# Side-chain edits in a minibinder against a Sphingobium DUF1330 protein

The target, a DUF1330 domain-containing protein from an unclassified Sphingobium: MTIYIVSAMDKHDERLYAEYEADAHATFAGHDDIEILAISDHVRAIEGEPPGQRMVLIRAADEAAFDRWYHSPAYQAAKAKRLAASHARFTVMLD

The starting design, a helical minibinder of 65 residues: EEERERELRELFEELRRLKFRNYPDYQRAVRRILRLFADDEENFRIYRRVSREFFEDFQERFRRR

The site centered on a helical stretch of the target from Glu14 to Thr27. It continued through loop residues Ala29 and Asp32 to a strand carrying Ile34, Glu35 and Ile36. The binder faced it mainly with its second and third helices.

All structures and outcomes here were computed, and none was measured. Each step edited the baseline, meaning the best design so far.

## Step 1: Leu34 to Ala

Leu34, in the binder's second helix, packed against target Ala18 and Glu19. The Ala variant was predicted to bind far less tightly than the baseline. It had no reliable docked arrangement. A small residue like Ala18 leaves room for a partner's side chain, and Leu probably filled space that another Ala could not reach.

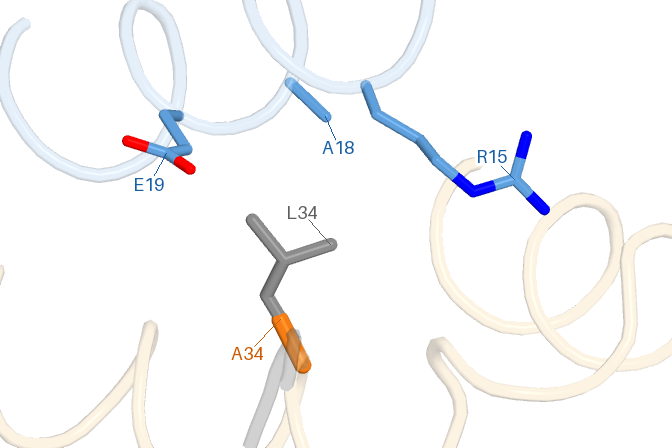
Leu34 to Ala, overlaid on the baseline pose near target Arg15, Ala18 and Glu19, with the old side chain gray, the new one orange and target residues blue. Here and below, any dashes link polar atoms that lie close in one sampled model; some don't hold up in repeat predictions, and the text doesn't count them.

## Step 2: Arg52 to Leu

Arg52, in the binder's third helix, lay against target Ile39 and hydrogen-bonded to its backbone. With Leu there, predicted affinity hardly moved. Leu made no lasting contact with the target, which suggested that the link to Ile39 contributed little. The baseline kept Arg.

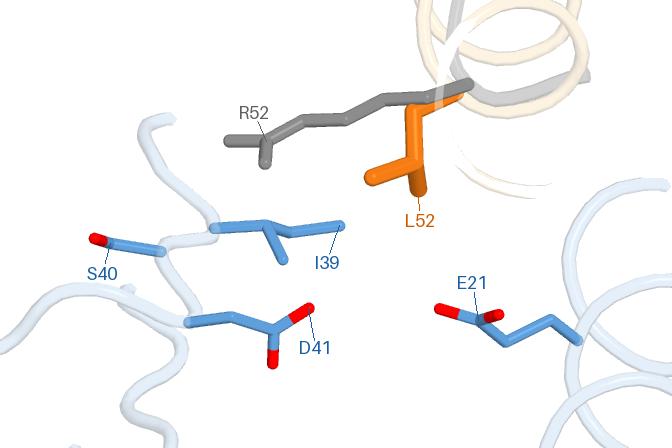
Arg52 to Leu, with target Glu21, Ile39, Ser40 and Asp41.

## Step 3: Phe62 to Thr

Phe62, late in the binder's third helix, rested on target Ala29 and Gly30. According to the structural model, changing it to Thr increased binding, and this variant became the baseline.

Thr touched Ala29 but not Gly30. Elsewhere, binder Tyr23 had a hydrogen bond to the Ala29 backbone, while binder Arg52 left Ile39 and lay near the like charge of target Arg54. These contacts did not clearly explain the gain, though a smaller side chain may have let the binder settle more comfortably against the loop.

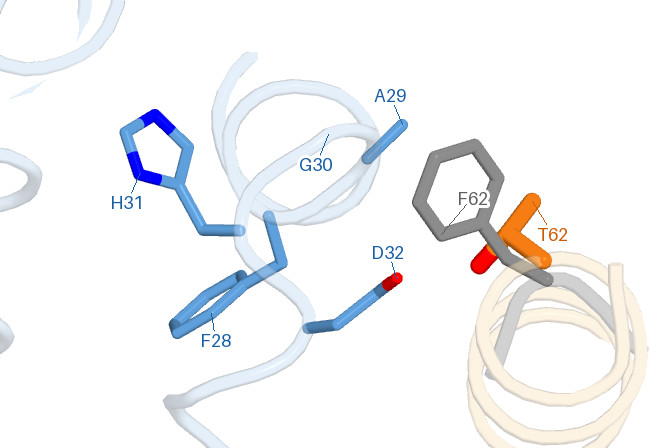
Phe62 to Thr, beside target residues Phe28 through Asp32.

## Step 4: Glu41 to Phe

Glu41, at the start of the binder's third helix, formed a salt bridge with target Arg15. Per the model, Phe here probably impaired recognition severely, and no dependable pose emerged. A neutral ring cannot supply the countercharge that Glu offered Arg15, which may account for the loss.

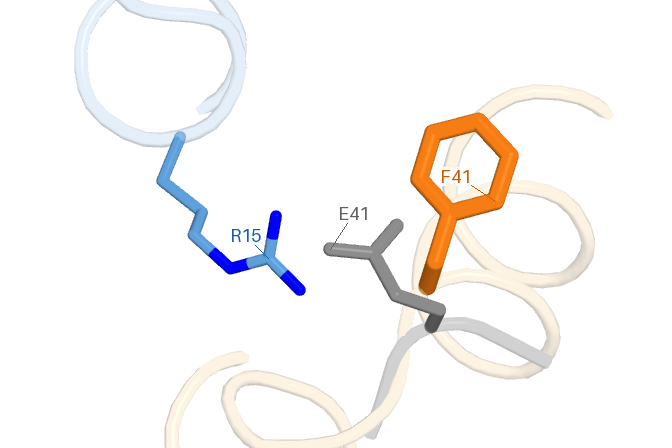
Glu41 to Phe, overlaid on the baseline pose beside target Arg15.

## Step 5: Tyr23 to Trp

Tyr23, in the binder's second helix, packed on target Ala29 and hydrogen-bonded to its backbone. The Trp variant was predicted to bind more tightly than the baseline and replaced it, so later steps carried both Trp23 and Thr62.

Trp gave up the hydrogen bond but covered both Ala26 and Ala29, and binder Gln27 also came to rest on Ala26. Exposed alanines offer a low, nonpolar surface, and the broader indole ring probably buried more of it.

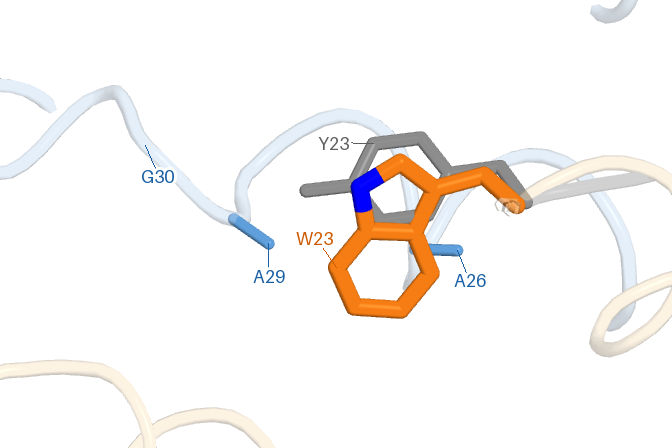
Tyr23 to Trp, with target Ala26, Ala29 and Gly30.

## Step 6: Gln59 to Tyr

Gln59, in the binder's third helix, lay against target Glu35 and Ile36 and hydrogen-bonded to the Ile36 backbone. With Tyr in its place, computed affinity fell, and Gln stayed.

The ring touched target His25, Phe28, Ile36 and Ile39, but the backbone bond was gone. Binder Arg63 also lost its bonds to the Asp32 and Ile34 backbone, and binder Phe58 left Ala29. The new packing apparently did not repay these losses. An amide is well suited to pairing with exposed strand backbone.

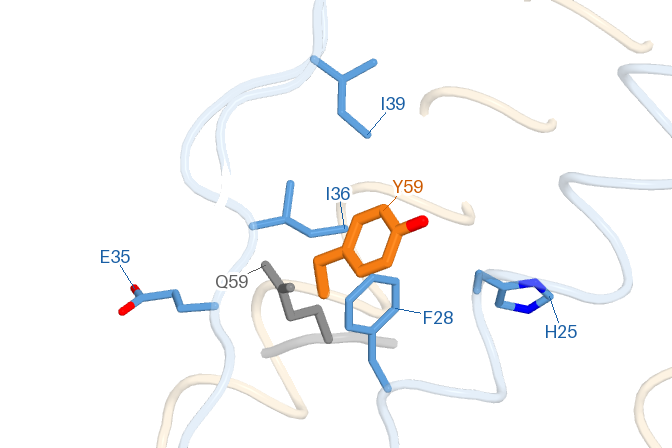
Gln59 to Tyr, with target His25, Phe28, Glu35, Ile36 and Ile39.

## Step 7: Val30 to Ala

Val30, in the binder's second helix, sat against target Ala22 and His25. In the structural model, trimming it to Ala sharply decreased binding.

Ala only grazed Ala22. Binder Phe54 moved against His25, but binder Phe58 lost Ala26 and Ala29, and binder Gln59 lost Glu35. Val's branched side chain probably both filled the middle of the interface and supported the packing around it.

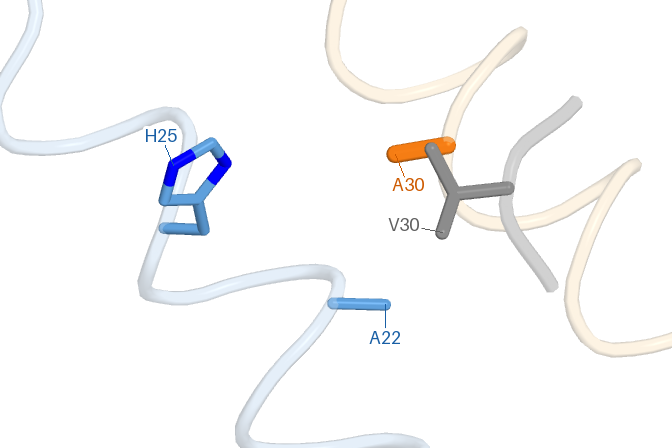
Val30 to Ala, with target Ala22 and His25.

## Step 8: Val30 to Arg

The same Val30, between target Ala22 and His25, was next changed to Arg. Per the model, this probably weakened recognition greatly, and the binder could not be placed with confidence. A long, charged side chain would be hard to bury here. Together with the Ala variant, this pointed to a snug space for a medium-sized nonpolar group.

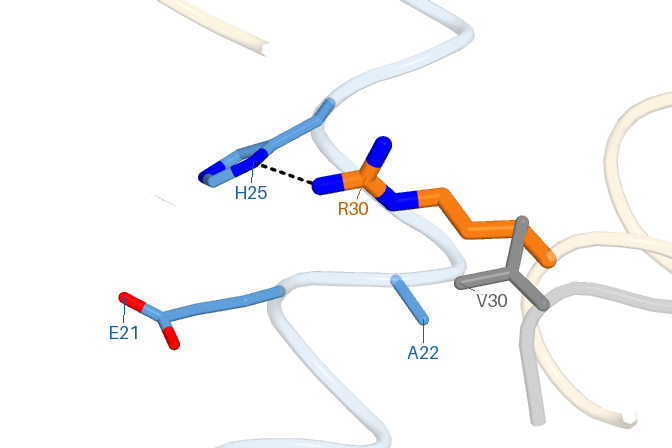
Val30 to Arg, with target Glu21, Ala22 and His25.

## Step 9: Arg63 to Leu

Arg63, in the binder's tail, packed and formed a salt bridge with target Glu35, and hydrogen-bonded to the Asp32 and Ile34 backbone. The Leu variant was predicted to bind about as tightly as the baseline, which kept Arg.

Leu lay against Asp32 and Glu35 without those polar bonds. At an exposed edge, water competes for such bonds, so their net value may have been small.

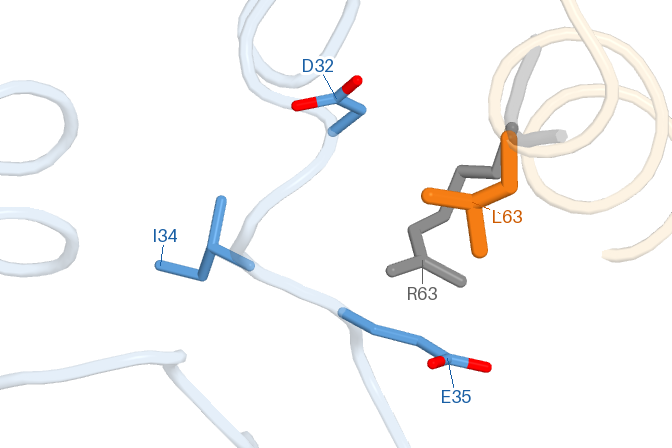
Arg63 to Leu, with target Asp32, Ile34 and Glu35.

## Step 10: Glu41 to Pro

Binder Glu41, the salt-bridge partner of target Arg15, was this time changed to Pro. Predicted affinity dropped steeply, and no convincing complex formed. Pro also constrains the backbone, but what it shared with Phe was the lack of a negative charge, making the missing salt bridge the simplest explanation for both.

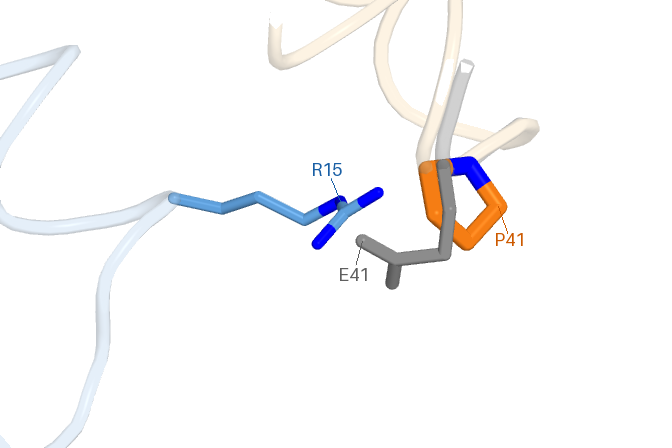
Glu41 to Pro, overlaid on the baseline pose beside target Arg15.

## Step 11: Gln27 to Phe

Gln27, in the binder's second helix, touched target Asp23 and Ala26 and hydrogen-bonded to the Asp23 backbone. According to the model, Phe greatly decreased binding, leaving no well-defined pose. The ring could not make that hydrogen bond and may have been too bulky so close to the target helix.

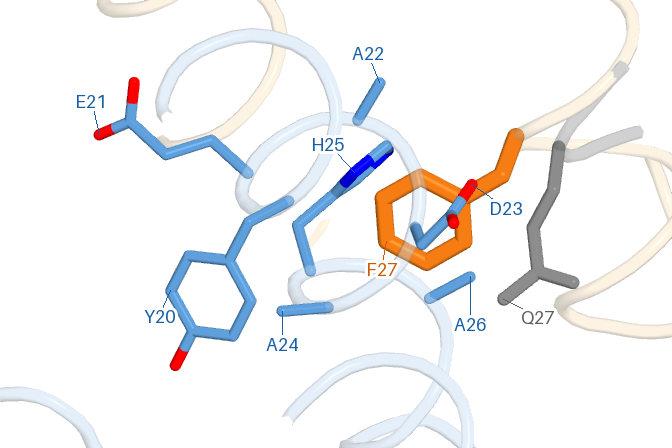
Gln27 to Phe, overlaid on the baseline pose along target residues Tyr20 through Ala26.

## Step 12: Phe58 to Thr

Phe58, in the binder's third helix, spanned target His25, Ala26 and Ala29. Per the model, Thr probably caused a large loss of recognition.

Thr scarcely reached His25, and the binder shifted. Binder Tyr26 lost its packing and hydrogen bond with His25 and bonded to the Ala22 backbone instead. Binder Trp23 exchanged Ala29 for Asp23, while binder Phe20 moved onto Ala29. The ring at 58 seemed to hold the binder in register, a role that Phe62 had apparently not needed to play.

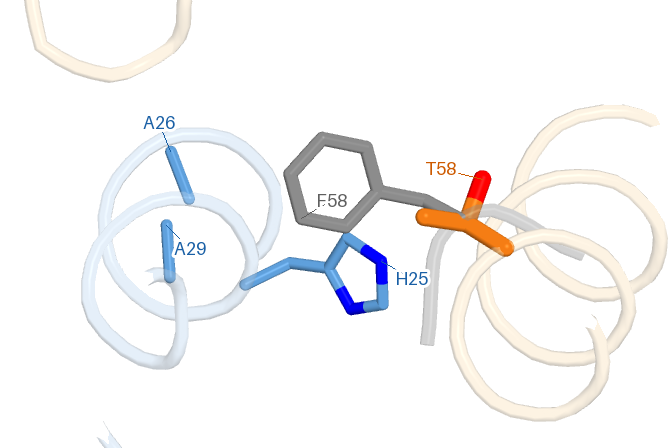
Phe58 to Thr, with target His25, Ala26 and Ala29.

## Step 13: Leu34 to Gly

Binder Leu34, which covered target Ala18 and Glu19, was changed to Gly. This variant was predicted to bind much less tightly than the baseline and had no trustworthy pose. Gly tends to loosen helices, but the similar result with helix-friendly Ala suggested that lost nonpolar bulk was the common cause.

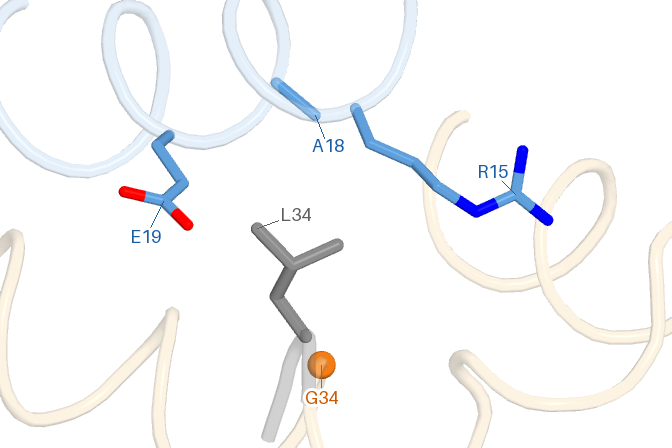
Leu34 to Gly, overlaid on the baseline pose near target Arg15, Ala18 and Glu19.

## Step 14: Asp40 to Leu

Asp40, in the loop before the binder's third helix, only brushed target Arg15. With Leu there, computed affinity fell sharply and the binder's placement became uncertain. So faint a contact did not explain the result. Asp often caps the start of a helix, so it may have positioned binder Glu41, or added negative charge near Arg15.

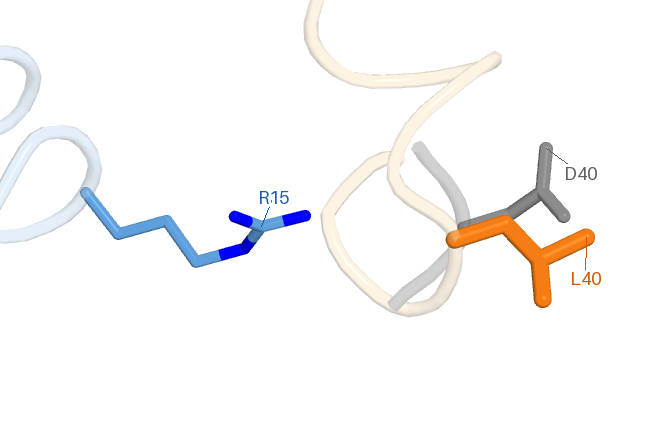
Asp40 to Leu, overlaid on the baseline pose beside target Arg15.

## Step 15: Tyr47 to Arg

Tyr47, in the binder's third helix, made glancing contact with target Ala18 and Ala22. The structural model showed a large decrease in binding with Arg, and no reliable arrangement of the two chains. Direct contacts again explained little. The ring may have braced the binder's helices, and a charge would be poorly accommodated beside these alanines.

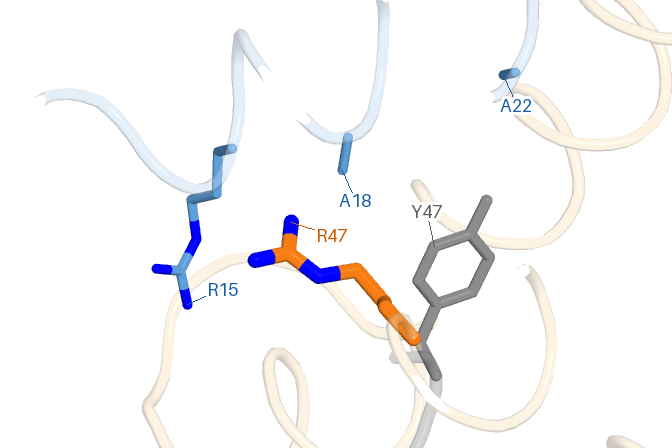
Tyr47 to Arg, overlaid on the baseline pose near target Arg15, Ala18 and Ala22.

## Step 16: Phe54 to Asp

Phe54, also in the binder's third helix, lightly touched target His25. Per the model, Asp probably damaged recognition badly, and no credible pose was found. That light contact was unlikely to be the whole reason. A short, charged side chain may have disrupted the nonpolar packing among the binder's own residues.

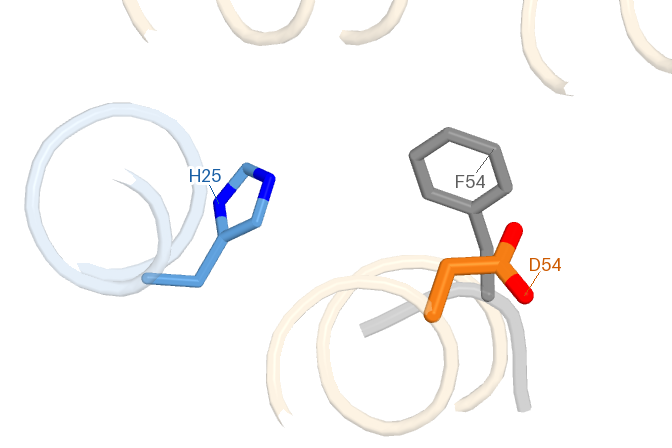
Phe54 to Asp, overlaid on the baseline pose beside target His25.

## The final design

The best design came from step 5 and combined Phe62 to Thr with Tyr23 to Trp. It was predicted to bind far better than the starting design, with a confidently modelled interface.

Its sequence: EEERERELRELFEELRRLKFRNWPDYQRAVRRILRLFADDEENFRIYRRVSREFFEDFQERTRRR

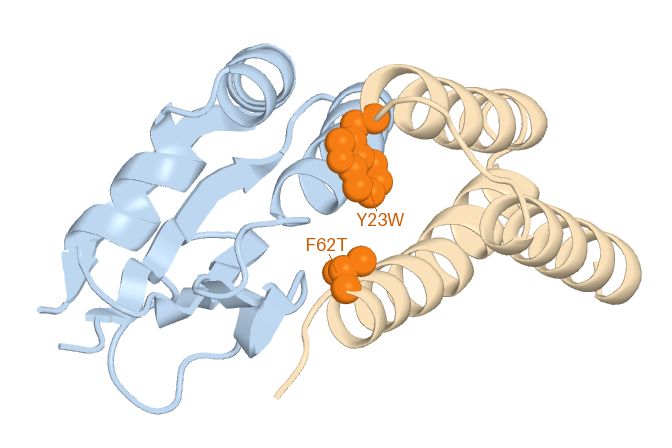
The final complex, with the target pale blue, the binder pale orange and the changed side chains, Trp23 and Thr62, as orange spheres.

## What this target wants from a binder

The predictions favored close nonpolar coverage of the target's Ala18, Ala22, His25, Ala26 and Ala29. On the binder, that meant Leu at 34, a compact branched residue at 30, an aromatic ring at 58 and the broad ring of Trp at 23. At 62, Thr was preferred to Phe.

They also favored particular polar partners: an acid at binder position 41 for target Arg15, and Gln at 27 and 59 for the backbone of target Asp23 and Ile36. Binder Arg52 and Arg63 mattered less, since each tolerated Leu.

The changes to avoid, by these predictions, were shrinking binder positions 30, 34 or 58, placing a charge at 30, 47 or 54, removing the acid at 40 or 41, and putting aromatic rings in place of Gln27 or Gln59. Asp40, Tyr47 and Phe54 were worth keeping despite their slight contact with the target, possibly because they held the binder's surface in shape.